# Shaping a minibinder against a Paenibacillus cupin protein

The target, a cupin domain-containing protein from Paenibacillus, has this sequence: MTSHQTVPNERIVILNRYAEREWITVFPGEDVSIRVKGEDVNGEYTFLDLVEGPGKGTFIHYHEESDEIIHIIEGVAHIHLNGKEFDAVAGDIIVIPRGVAHGFINLTDSRLCMSIMYTPSGLENMFSDVIGKSKEEVVELVTTKYKTFIVGPLNNN

The starting binder, a helical protein of 82 residues, has this one: MRRRERREEMERVYNSIFRLLDELLEEFLERNGISDEERKKLMEELKEEYKEEFYKKNPDDPKEQAEFLQKVRKAFIERVEQ

This is the structural model for those sequences.
């Protein structure tokens, strides 16, 4: 087969069925399902689902190179965004431009389910890369490979 | 009054950075055989060492705060590995 180096100039039709999601456990109580891989959309974006068990969440951080859009599917997320705190519930959308400090945590006794878009893609690979690593190793990896910078603890009173 | 509030805010932020470092480095320190007593001592030594720099620079945006955290984290790791 002669490989024509096709420059993508049209969007590929993708159907990823919610009921057929495949899950990766990143840390105990934290699961991810990649819904749209960046490699399938010319690096333009990615979609993933994230499930946070009770007490699970992030540090305050920012992504240097990608915007993040969070859509709350189930449960309640306690959000830190640009110095403010608020709860987000099912149906809510949070748009986080690159460079903006944010974090979230599940302070409830029920699971938190979110859909997350990053644009451009690349950050979806972070979740598998951090499996089995200590917190210090995770910080080093996300900072050096994923331009994701830790600002401070989520509970910053 | 505003000077007192700013100083208290800076101190709170500074303390939170070292709280975070303690959390991030817990497994690293255990792996390197650092006891809880040595860990607390190293944290207090480092906290005192960087205090003047922090207050003088007064980092108040996310990038500056992240850069300071990285600096202190790397300094802590280097001290343990030496």

The site on the target combines a helical stretch (K135, E136, E137, V139, E140, T143), strand residues (F59, Y62, F149 to G152) and loop residues such as A101, S134 and P153. The binder meets it with helices 1 and 3. Every structure and every effect on binding described here comes from computational prediction, not from measurement.

Each trial alters the best design so far, and replacements always refer to the binder.

## Helix 3 along the target's strand

What happens with Q65V, in helix 3? The replacement is expected to help, and it is carried forward. Binder Q65 rests against target V151, and valine keeps that contact, while binder P62 now reaches V151 as well. A compact, nonpolar side chain probably suits a neighbouring valine better than a flexible one ending in a polar amide.

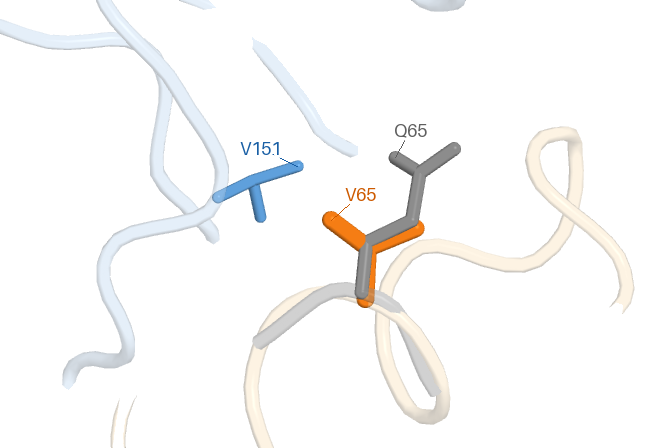
Q65V beside target V151, with the old side chain in gray, the new one in orange and the target in blue. The close-ups each come from a single predicted structure, whose polar contacts are dashed; the description keeps to bonds found in a majority of the models.

How does L69Y fare, one turn along the same helix? It is predicted to bind worse, so leucine stays. Binder L69 sits against target I150, whereas tyrosine only grazes I150 and V139. Binder L20 gains a contact with I150, but R73 loses its salt bridge to target E136, and binder E27 ends up near that like charge. Tyrosine's hydroxyl-tipped ring may fit poorly in this nonpolar spot and disturb its surroundings.

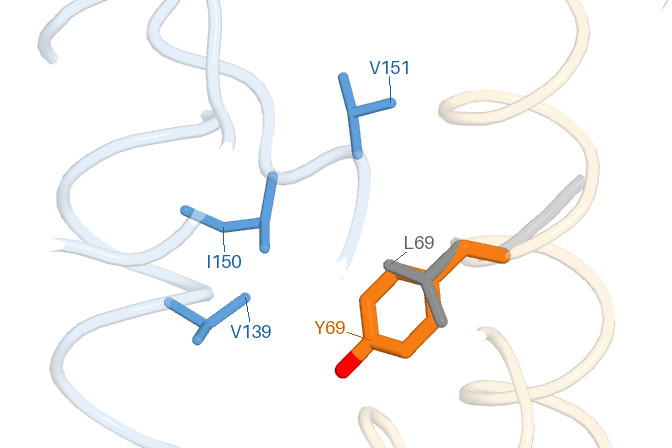
L69Y with target V139, I150 and V151.

## Helix 1 and the target's helix

What does E27F do in helix 1? This design is expected to be a weaker binder and is set aside. Both glutamate and phenylalanine lie against target S134, so the contacts do not explain the result. A small polar serine may simply offer little to a large hydrophobic ring.

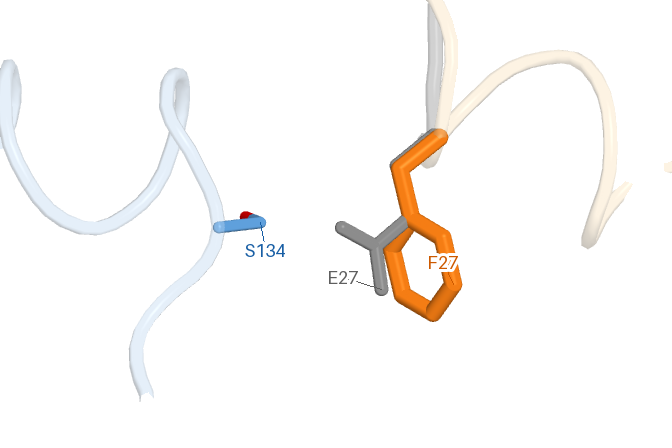
E27F next to target S134.

And L24V, which shortens a side chain in the same helix? The prediction is for better binding, and this becomes the best design so far. Like leucine, valine touches target F59 and V139 and keeps a backbone-to-backbone hydrogen bond with E136, but it also nestles against E136. Binder L20 now reaches target I150, and binder R31 forms a salt bridge with target E137. The shorter side chain plausibly lets the helix settle more snugly onto the site.

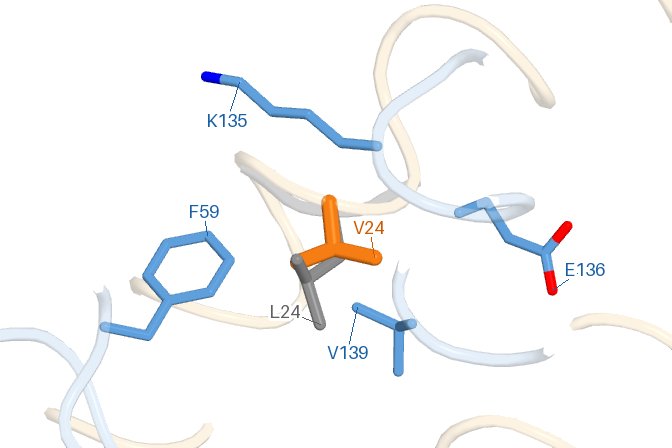
L24V among target F59, K135, E136 and V139.

## Helix 2 and the far end of helix 1

Does reversing a charge in helix 2, with E48K, matter? Predicted binding is about the same, and the replacement is not kept. Neither glutamate nor lysine makes a lasting contact with the target, which probably explains the indifference.

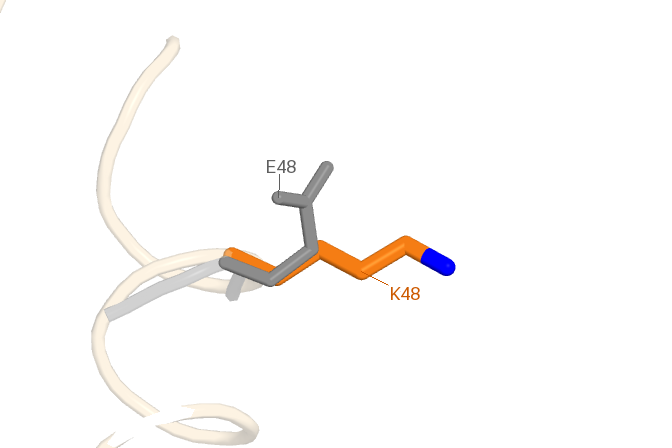
E48K, with no target residue close enough to be drawn.

What about removing a charge in helix 1, with R31Q? Little change is expected, so arginine remains. Glutamine gives up the salt bridge to target E137 and finds no steady partner in its place. That bridge therefore seems to contribute little, as is common for charge pairs exposed to water.

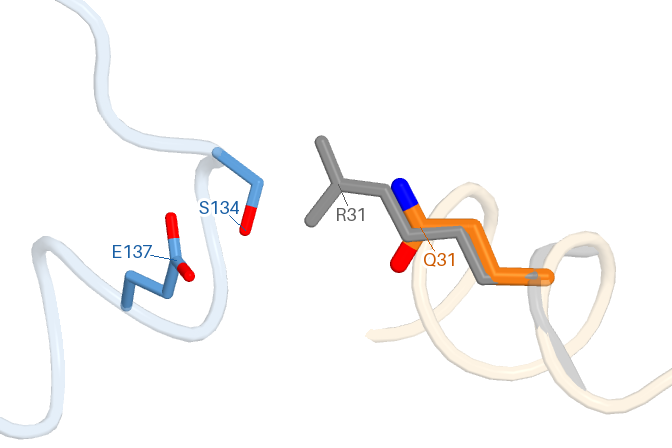
R31Q near target S134 and E137.

How do L25F, E27L and F28M work together in helix 1? The design is predicted to bind far worse and is dropped. Binder F25 contacts target E136 as leucine did, but L27 leaves target S134, and M28 loses the faint touch that phenylalanine had with E136. Binder I77 also parts from E136, though R31 gains a salt bridge to it. No single replacement can be blamed, but this polar edge of the target may have little use for more hydrophobic surface.

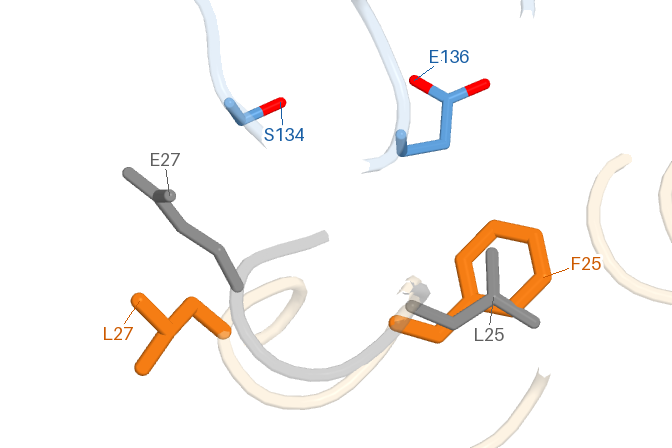
L25F and E27L with target S134 and E136.

## Around the rim of the site

What follows from combining S16G in helix 1 with E64Q and Q70N in helix 3? Together they are expected to help, and all three are carried forward. Binder G16 only skims target P153, where serine made fuller contact, and N70 similarly draws back from target T143. Binder position 64 has no steady partner before or after. Meanwhile, binder R73 now lies against target E140 as well as pairing with its charge. Trimming the rim may ease the central fit, but the contacts give no clear explanation, and the credit belongs to the set.

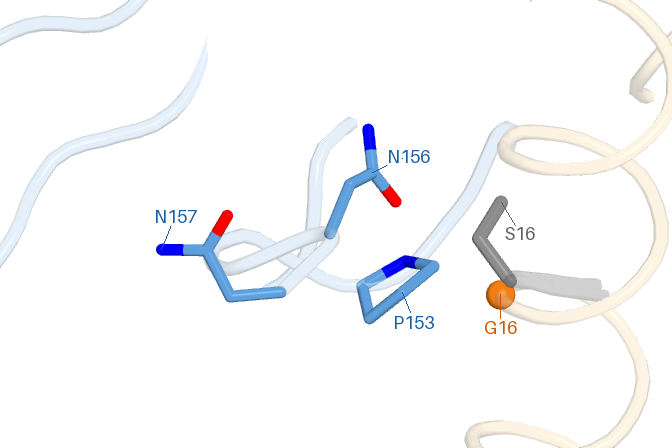
S16G near target P153, N156 and N157.

What comes of adding a hydroxyl in helix 1, through F28Y? The predicted binding hardly moves, and phenylalanine is retained. Tyrosine leans on target E136, which phenylalanine only brushed. A fuller contact at the edge does not necessarily bring a predicted gain.

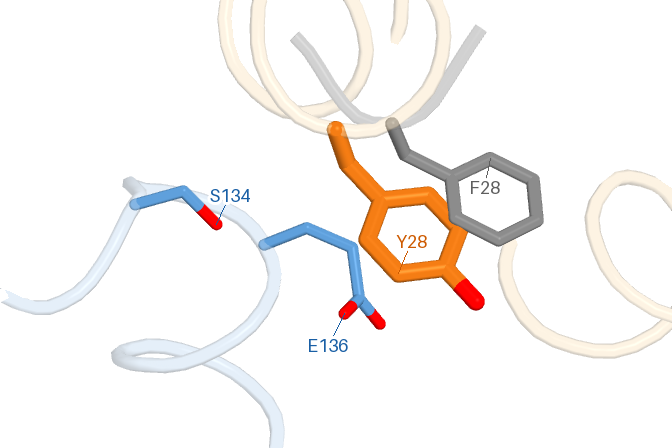
F28Y beside target S134 and E136.

Does exchanging one positive side chain for another, K63R in helix 3, make a difference? It is expected to be neutral and is not adopted. Arginine lies against target Y62, which lysine scarcely reaches. Its flat guanidinium group can suit an aromatic ring, but the contact appears to add little here.

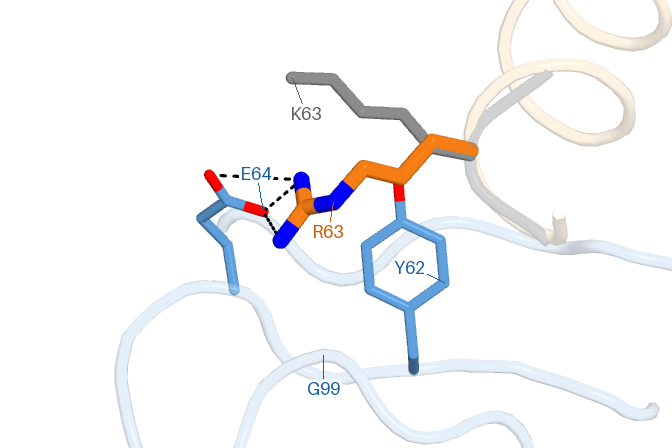
K63R with target Y62, E64 and G99.

What if F28Y and K63R are joined by A66S? Binding is again predicted to be about the same, so the best design so far stands. Binder Y28 and R63 repeat their contacts with target E136 and Y62. At position 66, alanine's contact with target F149 gives way to a hydrogen bond from serine to the backbone of target I150. Since the other replacements were each neutral alone, serine seems to be tolerated, perhaps trading one modest interaction for another.

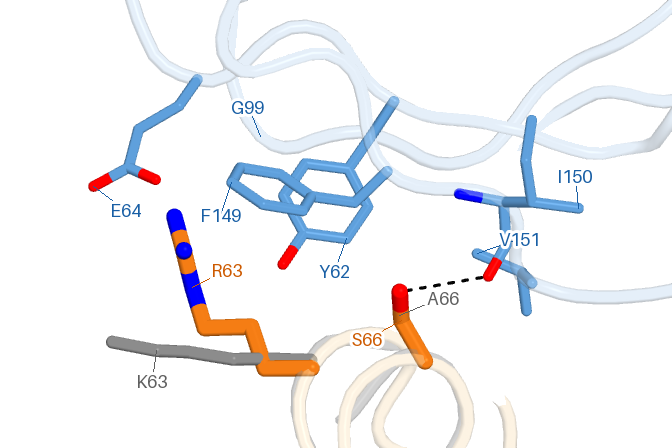
A66S and K63R with target Y62, E64, G99, F149, I150 and V151.

## The inner face of helix 3

How does L69F compare with the leucine it replaces? It is expected to bind about as well, and leucine stays. Phenylalanine keeps the contact with target I150, although binder P62 slips away from target A101 and V151, and R73 no longer lies against target E140. The contrast with L69Y suggests that the hydroxyl was more troublesome than the ring, though those trials began from different designs.

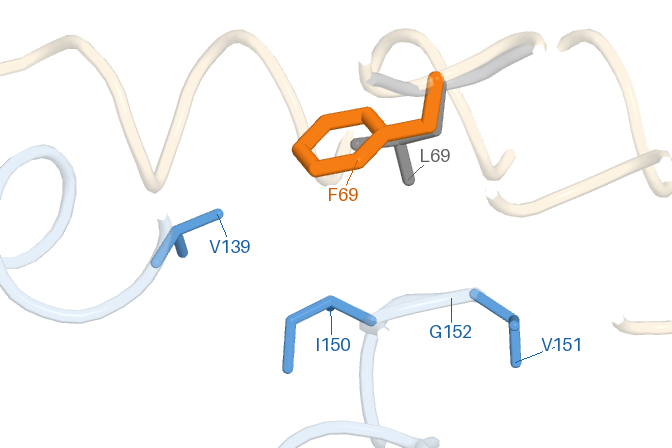
L69F among target V139, I150, V151 and G152.

And the same ring one turn earlier, with A66F? This replacement is expected to hurt and is left out. Phenylalanine keeps alanine's contact with target F149 and adds T143, but binder L69 loses target I150, and binder P62 loses target A101 and V151. The ring probably props helix 3 away from the strand. With serine tolerated here, size looks more important than polarity.

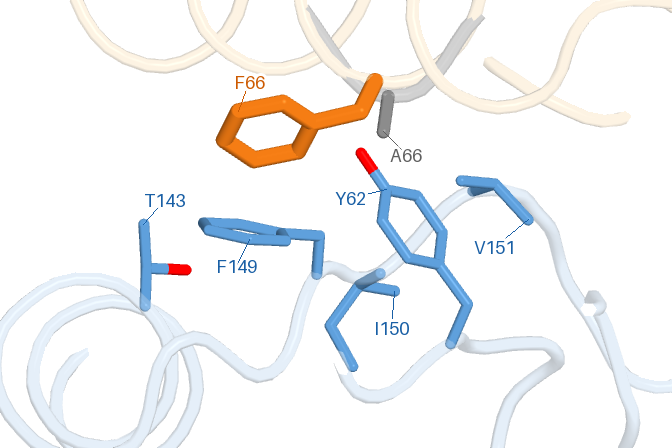
A66F with target Y62, T143, F149, I150 and V151.

## Across both contacting helices

What is the effect of E23Q in helix 1 with N70A and K74R in helix 3? The result is expected to be a weaker binder, and none of them is kept. Binder E23 lies against target F59 and K135 and forms a salt bridge with the lysine, while neutral Q23 only grazes them. Binder A70 loses asparagine's light touch on target T143, and R74 preserves the salt bridge to target E140. Around target E136, binder L25 and R73 lose their hold as R31 switches over from E137. Losing the charge pair with K135 is a plausible cause, but this trial does not isolate it.

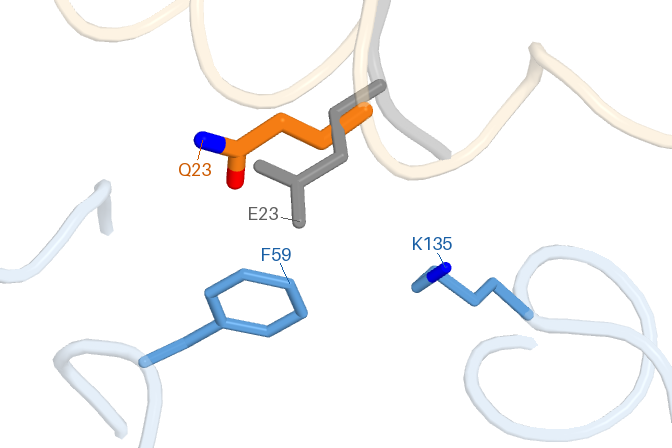
E23Q beside target F59 and K135.

What happens when L20Q and V24E in helix 1 accompany R73H in helix 3? Predicted binding is far worse, and the design is discarded. It cannot be placed reliably on the target, so only the old contacts can be read. Binder L20 covers target F59, I150, G152 and P153, V24 fits against F59, E136 and V139, and R73 forms salt bridges with E136 and E140. The replacements put polar groups on a largely hydrophobic patch, introduce an acid near target E136, and swap arginine for a shorter, mostly neutral residue. Any or all of these could be responsible.

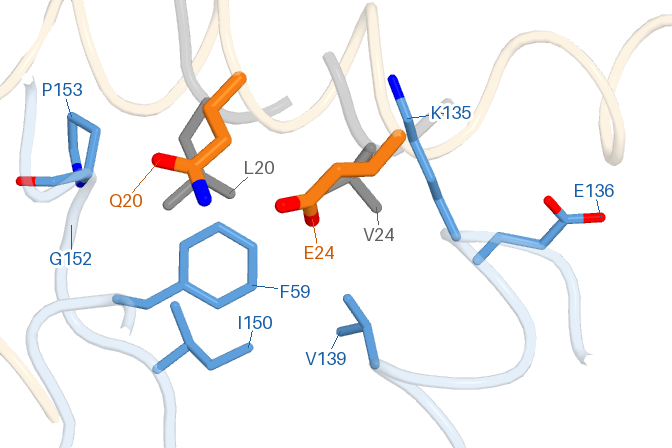
L20Q and V24E with target F59, K135, E136, V139, I150, G152 and P153.

Where do I17M and E27L in helix 1, with N70K in helix 3, lead? They are expected to hurt badly and are not carried forward. Binder M17 still skims target P153 but loses isoleucine's slight contact with V151. Binder L27 stays against target S134, and K70 remains at the fringe of T143. Binder P62 loses target V151, and R73 no longer rests against E140. These small shifts do not account for so large a drop. Every design with a hydrophobic residue at position 27 fares worse, which casts suspicion on E27L without isolating it.

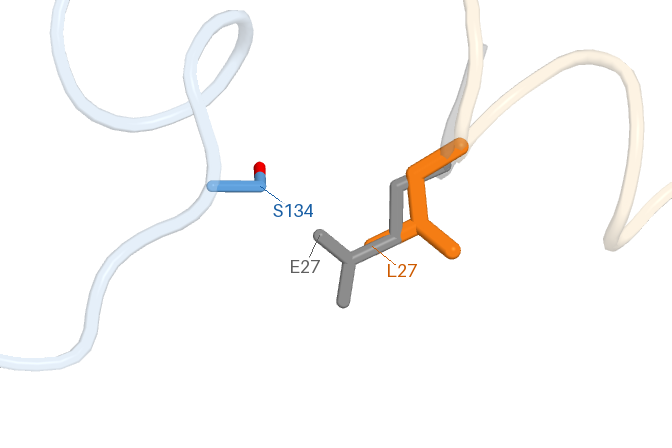
E27L next to target S134.

## The whole interface

The best design overall carries S16G, L24V, E64Q, Q65V and Q70N. It is predicted to bind far better than the starting design, and its interface is modelled with confidence.

Its sequence is: MRRRERREEMERVYNGIFRLLDEVLEEFLERNGISDEERKKLMEELKEEYKEEFYKKNPDDPKQVAEFLNKVRKAFIERVEQ

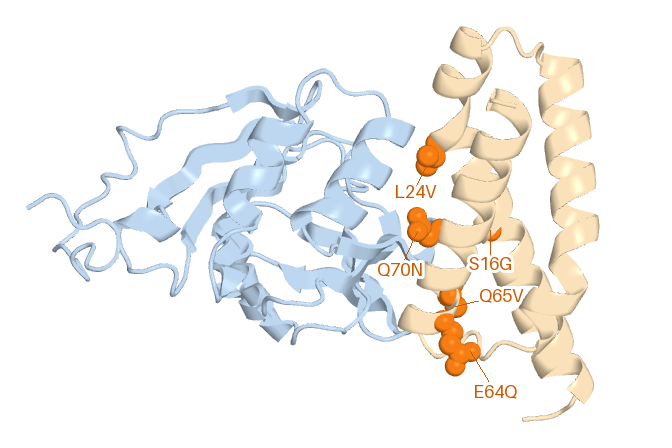
The final complex, with the target in pale blue, the binder in pale orange and the side chains that differ from the start as orange spheres.

The predictions favor a close-fitting, nonpolar centre. Binder L20 and V24 cover the patch around target F59, I150 and V139, while P62, V65, A66 and L69 follow the strand from F149 to V151. Valine is preferred to leucine at position 24 and to glutamine at 65. Position 66 favors a small side chain, and 69 accepts leucine or phenylalanine.

Around that centre, the favored design matches the target's charges, with binder E23 facing K135, R73 facing E136 and E140, and K74 facing E140, although none of these pairs was tested alone. Binder R19 also hydrogen-bonds to the backbone of target N155 and N156. Glutamate is the safest choice seen at position 27, and G16, Q64 and N70 are supported only as a set. Positions 28, 31, 48 and 63 tolerate the single replacements tried, with no predicted gain.

The predictions argue against a large ring at 66, tyrosine at 69, hydrophobic side chains at 27, and making 20 and 24 polar while giving up the arginine at 73.